# Reshaping a nanobody against an ABM domain-containing protein

The target was an ABM domain-containing protein from Actinomycetes. Its binding site combined a hydrophobic patch, formed by strands and a helix, with a neighbouring loop rich in acidic residues.

Target sequence: MANRLRIAVFYRAPETDPGAVERVYHEVSATMKGTAGLAGNELLHDVLDPAGYVVLSEWTDLAAFQAWDTSPGHRSTSPLDEFQDLDPARRKSFALWEVIAGY

Starting nanobody (120 residues): DVQLVESGGGLVQAGGSLGLSCAASGTISNNNIMGWYRQAPGKQREMVATSNRGGNRYYADSAKGRFTISRDNAKNTVYLQMNSLKPEDTAVYYCNYEVRLGILLSENYWGQGTQVTVSS

A model of the two together, with the target as the first chain:
Amino acid sequence: MANRLRIAVFYRAPETDPGAVERVYHEVSATMKGTAGLAGNELLHDVLDPAGYVVLSEWTDLAAFQAWDTSPGHRSTSPLDEFQDLDPARRKSFALWEVIAGY
Amino acid sequence: DVQLVESGGGLVQAGGSLGLSCAASGTISNNNIMGWYRQAPGKQREMVATSNRGGNRYYADSAKGRFTISRDNAKNTVYLQMNSLKPEDTAVYYCNYEVRLGILLSENYWGQGTQVTVSS
């Protein structure tokens, strides 16, 4: 069996609309209910940076995530994309991890 | 398809200023990221500044404090104001239009590039 996958996507709320990421997250996440392989979906707020957010999702495996990520419905547009945090110090606005241990 | 038209490059003396602009046309998405990259001879292309439609702007360390990116979403146009130019800013500057197709996949469109030359 493949390992569970954790995926972080980094977002930044603009100064002109500090509630934007939270509002749009709820709209997007309502449409994701029942997505095959989606095991968790959380919004995290950066305690050290008031504008910083992460959408943290968990998937049963990489294949399930890739199937969703390449699906025509997902490919059309995500309203959260316009708030992706493009800070070059991070290299990428997302990160993917396999869970290889836990307690 | 997206077409990008850049303008504004040229030759300036160190300490001078230039403004670049780039207009996007064609199939314009509402989740695009527009920005400026540059490539000097013998070097890798590097990010200079980017902006998403949500209003966030990002800069490479070499550009902070000297360059300002702005965009006009109604015109699908991005601008780069470059001040306090140094000879090391000499490069071909490329407009980039990026659209996310998924978290792992994006589609990128590039302009033809405009030369910026800063003489000492």

Numbering runs sequentially along each chain and follows no antibody scheme. Nothing was measured in a lab: all structures and outcomes were computed.

At the start, the binder's CDR3 residues I103 and L104 sat in the hydrophobic patch, which included target F65 and F94. CDR2 followed the target loop from E82 to P88, and binder N31 and R100 met target D81. Each design was made from the best one so far, called the baseline, and compared with it.

## Design 1: Y58->R and G102->L

With Y58->R in CDR2 and G102->L in CDR3, the binder was predicted to bind far worse, and the baseline stayed. Binder Y58 had rested against target R12 and D85 through P88, hydrogen bonding to D85 and the L86 backbone. G102 had only grazed target D69 and H74. The variant could not be placed reliably, so losing the ring and crowding position 102 both remained possible causes.

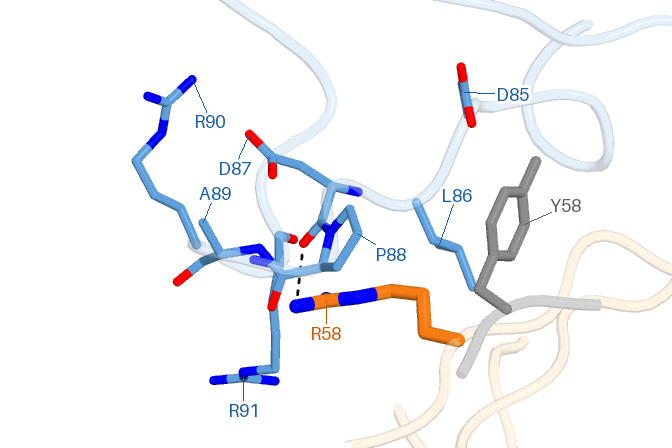
Y58->R near target D85 to R91, with the old side chain gray, the new one orange and target residues blue. In every panel, a dashed line is a polar contact in that particular model; a bond that most other predictions lack is treated as absent in the text.

## Design 2: N30->S

The CDR1 change N30->S left the modelled complex about as stable as before and was not kept. Binder N30 had brushed target T77 and E82, while serine brushed only E82. At this rim position, one small polar residue apparently served as well as another.

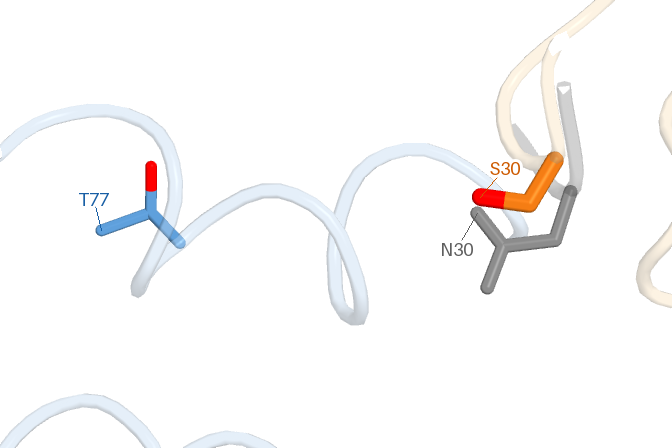
N30->S beside target T77.

## Design 3: G102->P and I103->L

G102->P and I103->L, placed in the baseline's CDR3, shifted predicted binding very unfavorably and were dropped. Binder I103 had nestled among target V9, F65, W68 and F94, with its backbone hydrogen bonded to D69. No trustworthy pose emerged. Proline restricts the backbone and leucine branches differently from isoleucine, so either might have spoiled this fit.

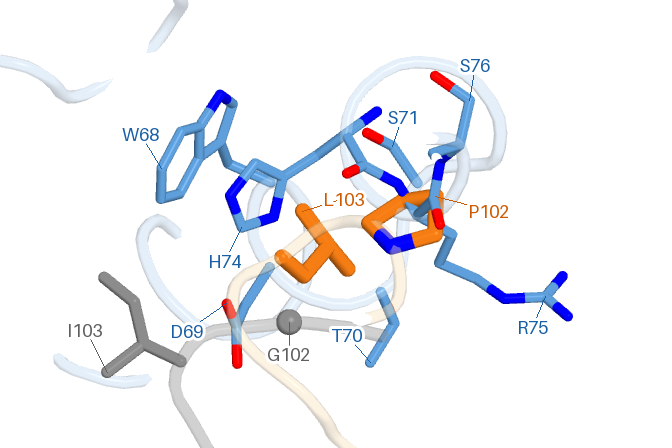
G102->P and I103->L laid onto the earlier pose, near target W68, D69 and H74.

## Design 4: G54->N and L101->P

After G54->N in CDR2 and L101->P in CDR3, the predicted interface was far less stable, and both were discarded. Binder G54 had made a backbone-to-backbone hydrogen bond with target E82, and L101 had skimmed D69, H74 and R75. In a shifted pose, N54 met target D81 and P101 met L96. Binder N52 lost its bond to the Q84 backbone, and N56 traded the R12 backbone for that of E82. The new contacts apparently did not compensate for displacing CDR2.

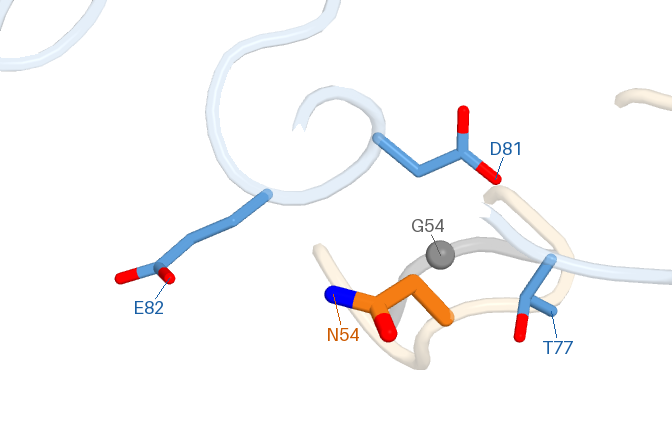
G54->N near target T77, D81 and E82, with the old binder laid onto the new pose.

## Design 5: R53->P, G54->D and L104->P

R53->P, G54->D and L104->P were expected to weaken the complex greatly and were not kept. In CDR2, binder R53 and G54 had engaged target E82. In CDR3, L104 had touched target F65, F94 and L96 and bonded to D69 through its backbone. The pose became too uncertain to read. Proline lacks a backbone NH to donate, and aspartate might be repelled by the acidic loop, but no change was isolated.

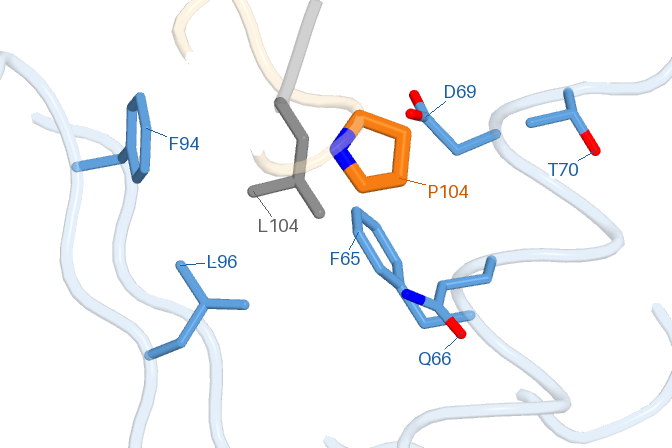
L104->P near target F65, D69, F94 and L96.

## Design 6: Y58->W and G102->S

Predicted affinity improved with Y58->W and G102->S, which became the baseline. Binder W58 gave up the tyrosine's hydrogen bonds but still covered target D85 through P88. S102 turned glycine's faint contact into a hydrogen bond with target D69 and closer contact with H74. A broad ring plausibly suited the L86 and P88 surface, and a small hydroxyl suited the carboxylate, though their contributions could not be separated.

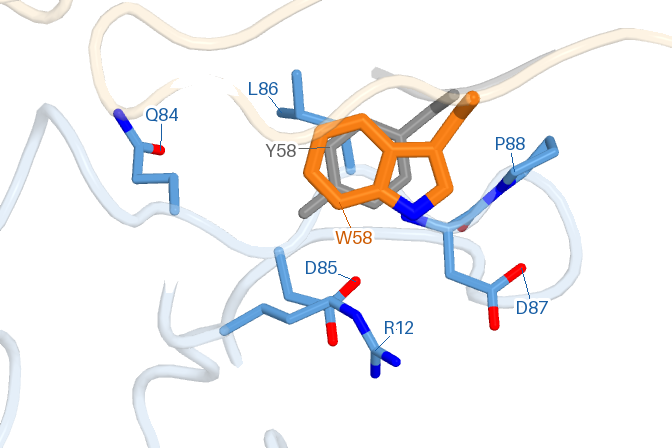
Y58->W against target R12 and Q84 to P88.

## Design 7: W58->Y and S102->R

With W58->Y and S102->R, the model suggested far poorer binding, so the baseline held. The restored tyrosine touched target L86 through P88 but missed D85. Binder R102 bonded to the D69 backbone and reached T70, forming no salt bridge. Elsewhere, binder I103 lost target W68 and R100 lost D81. Since the starting design had accommodated tyrosine, the long arginine may have unsettled CDR3, but it was not tried alone.

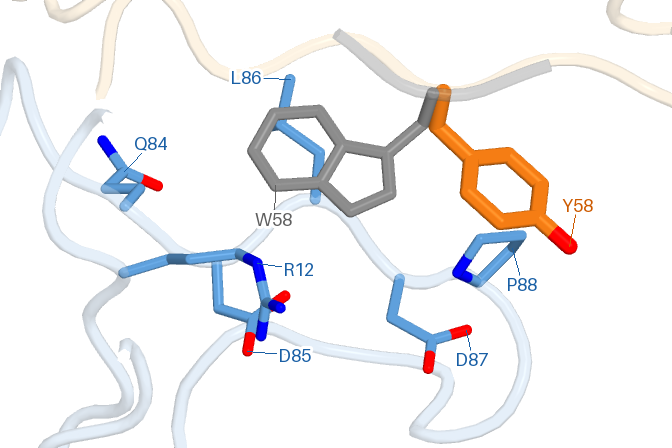
W58->Y against target R12 and Q84 to P88.

## Design 8: R100->Y

R100->Y greatly destabilized the computed complex and was rejected. The binder's CDR3 arginine had lain against target D81 and hydrogen bonded to Q84, whereas tyrosine only grazed Q84 and S93. A rigid, neutral ring seemed a poor substitute for a flexible cation beside an acidic loop.

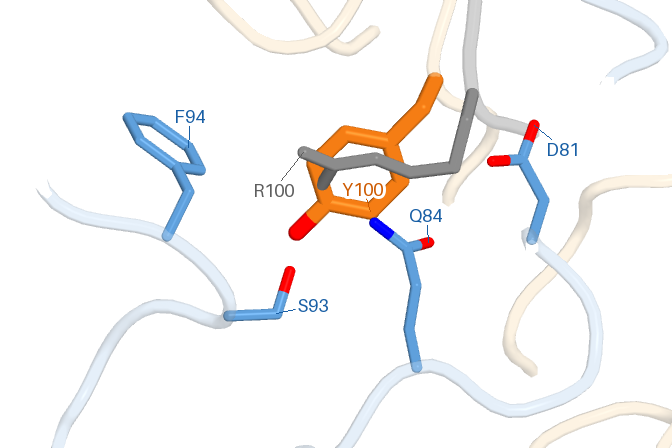
R100->Y near target D81, Q84, S93 and F94.

## Design 9: N30->P and L101->F

N30->P and L101->F moved predicted binding in an unfavorable direction and were left behind. Binder P30 gained contact with target T77. F101, however, merely skimmed H74 and R75, losing the backbone hydrogen bond that L101 made to H74 in this baseline. Binder R100 also left target D81. A disturbed CDR3 could explain the decline, although the proline might have contributed.

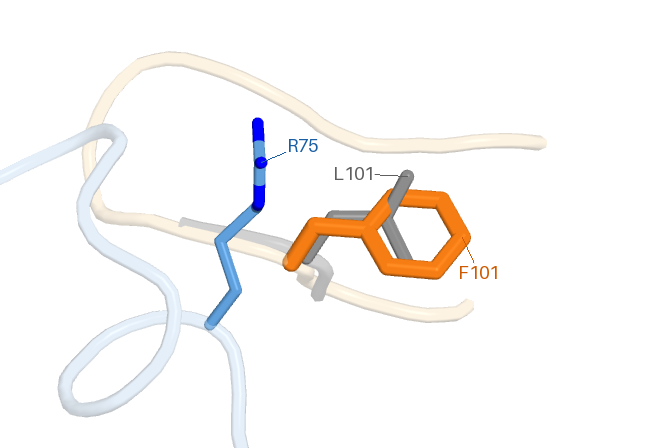
L101->F beside target R75.

## Design 10: R100->M

The modelled interface after R100->M was far less stable, and arginine stayed. Methionine lost the contact with target D81 and the hydrogen bond to Q84, which it now only brushed. Because methionine is also long and flexible, this suggested that arginine's charged, hydrogen-bonding tip was what mattered.

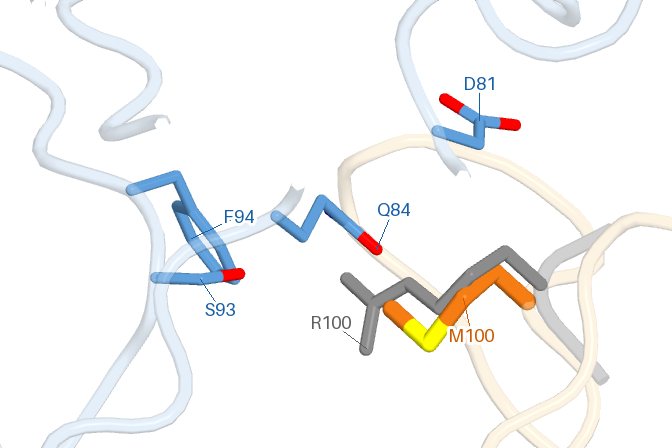
R100->M near target D81, Q84, S93 and F94.

## Design 11: S51->A and L104->F

S51->A and L104->F were predicted to weaken the complex severely and were dropped. In CDR2, binder position 51 stayed at the fringe of target L86. F104 kept target L96 but exchanged F65 and F94 for L62 and Q66, and lost the backbone bond to D69. Binder S102 also lost its bond to D69, and R100 let go of D81 and Q84. The ring may have been too large for leucine's niche, though it was not tested alone.

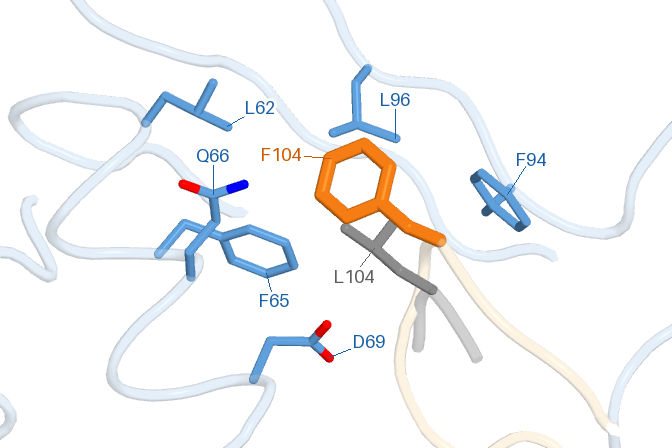
L104->F among target L62, F65, Q66, D69, F94 and L96.

## Design 12: N56->K

Predicted affinity was badly compromised by N56->K, which was discarded. This CDR2 asparagine had hydrogen bonded to the backbone of target R12 and A13. The lysine variant had no dependable pose. It probably could not reproduce the short amide's bonding geometry, and it would have brought positive charge close to R12.

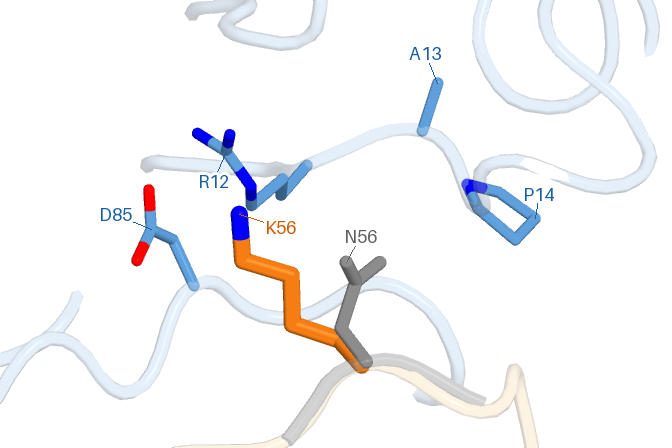
N56->K laid onto the earlier pose, near target R12, A13, P14 and D85.

## Design 13: G54->A

With G54->A, the binder was predicted to bind better, giving a new baseline. Alanine preserved the backbone hydrogen bond to target E82 and added contact with P14, E82 and F83. Binder R100 also gained a salt bridge to D81. The methyl group plausibly filled a small nonpolar gap, which the larger, polar asparagine and aspartate of earlier designs may have suited poorly.

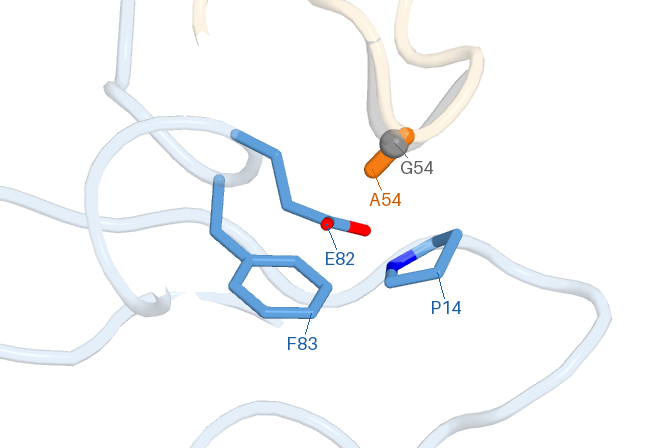
G54->A among target P14, E82 and F83.

## Design 14: S51->H and S102->V

S51->H and S102->V destabilized the modelled complex and were not kept. Binder H51 remained only marginally in contact with target L86. V102 still touched D69 but had no hydroxyl to bond with it. In CDR2, binder A54 lost target P14 and N52 lost contact with E82. Either the missing bond or the adjustment of CDR2 could have been responsible.

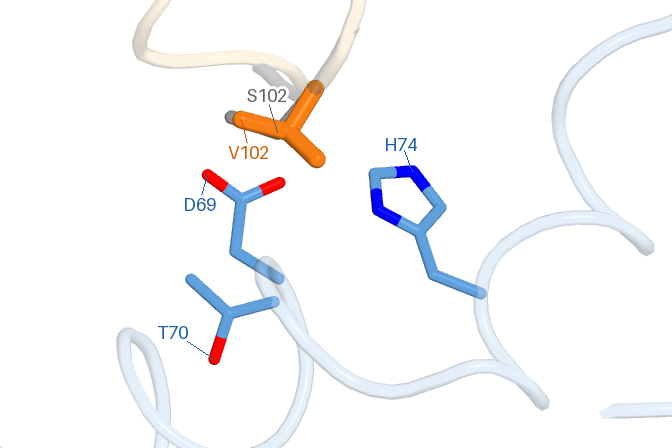
S102->V near target D69, T70 and H74.

## Design 15: I33->W, W58->L and I103->V

I33->W, W58->L and I103->V shifted computed binding sharply for the worse, leaving the baseline in place. In CDR1, binder W33 touched only target L86, as isoleucine had. L58 kept L86 and P88 but lost R12, D85 and D87, while V103 no longer reached V9 or W68. CDR2 also lost its hold on target E82, including the backbone bond from A54. The smaller side chains probably left surface uncovered, and the added bulk at 33 may have interfered too.

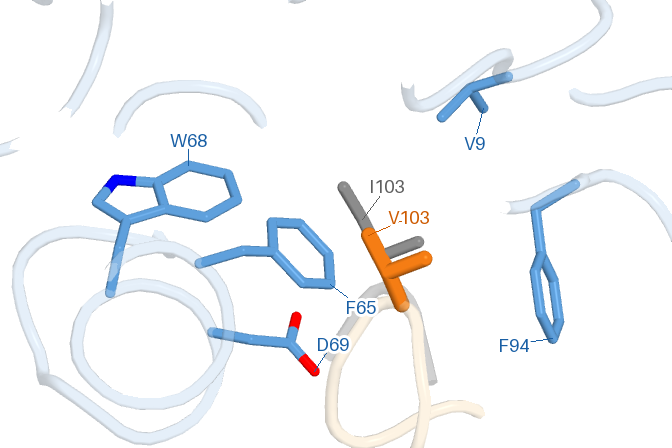
I103->V among target V9, F65, W68, D69 and F94.

## Design 16: I33->A, S51->I and R57->T

After I33->A, S51->I and R57->T, the predicted interface was more stable, and all were carried forward. Binder A33 still touched target L86, I51 only grazed it, and CDR2 position 57 had no steady target contact before or after. Binder N52 moved its packing from E82 to L86, while R100 lost its D81 salt bridge and Q84 hydrogen bond. These contacts did not explain the gain, and no single change could be credited.

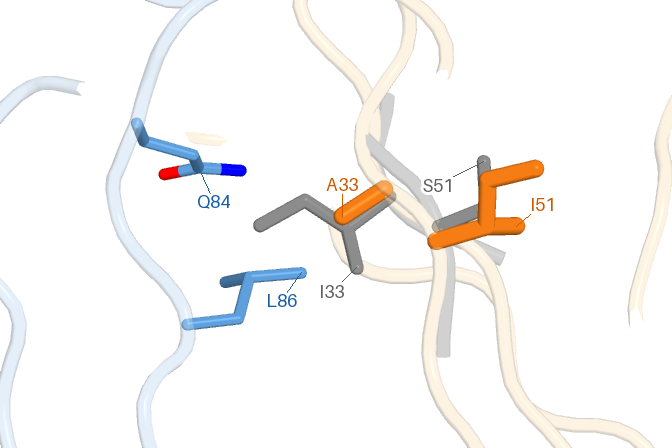
I33->A and S51->I near target Q84 and L86.

## The resulting nanobody

Design 16 was the best overall, carrying I33->A, S51->I, G54->A, R57->T, Y58->W and G102->S. It had a confidently modelled interface and was predicted to bind far better than the start.

Final sequence: DVQLVESGGGLVQAGGSLGLSCAASGTISNNNAMGWYRQAPGKQREMVATINRAGNTWYADSAKGRFTISRDNAKNTVYLQMNSLKPEDTAVYYCNYEVRLSILLSENYWGQGTQVTVSS

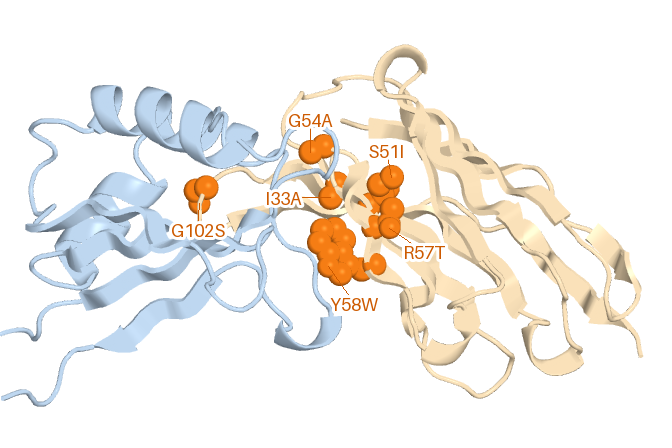
The final complex, with the target pale blue, the binder pale orange and side chains that differ from the start as orange spheres.

## What this target wants from a binder

In CDR3, the predictions favored binder I103 and L104 filling the patch around target F65 and F94, with their backbones bonded to D69. They also favored a small hydroxyl at 102 for D69, and arginine at 100 beside D81, even without a lasting salt bridge.

In CDR2, they favored alanine at 54 against target P14, E82 and F83, asparagines at 52 and 56 bonding to the target backbone, and a broad aromatic at 58 over D85 through P88. Position 30 tolerated serine, and alanine was enough to reach L86 from 33.

The clearest changes to avoid were replacing R100 with tyrosine or methionine, and N56 with lysine. Prolines in the binding loops, larger residues at 102 and resized or reshaped side chains at 103 or 104 also accompanied weaker predicted binding, though only in combination with other changes.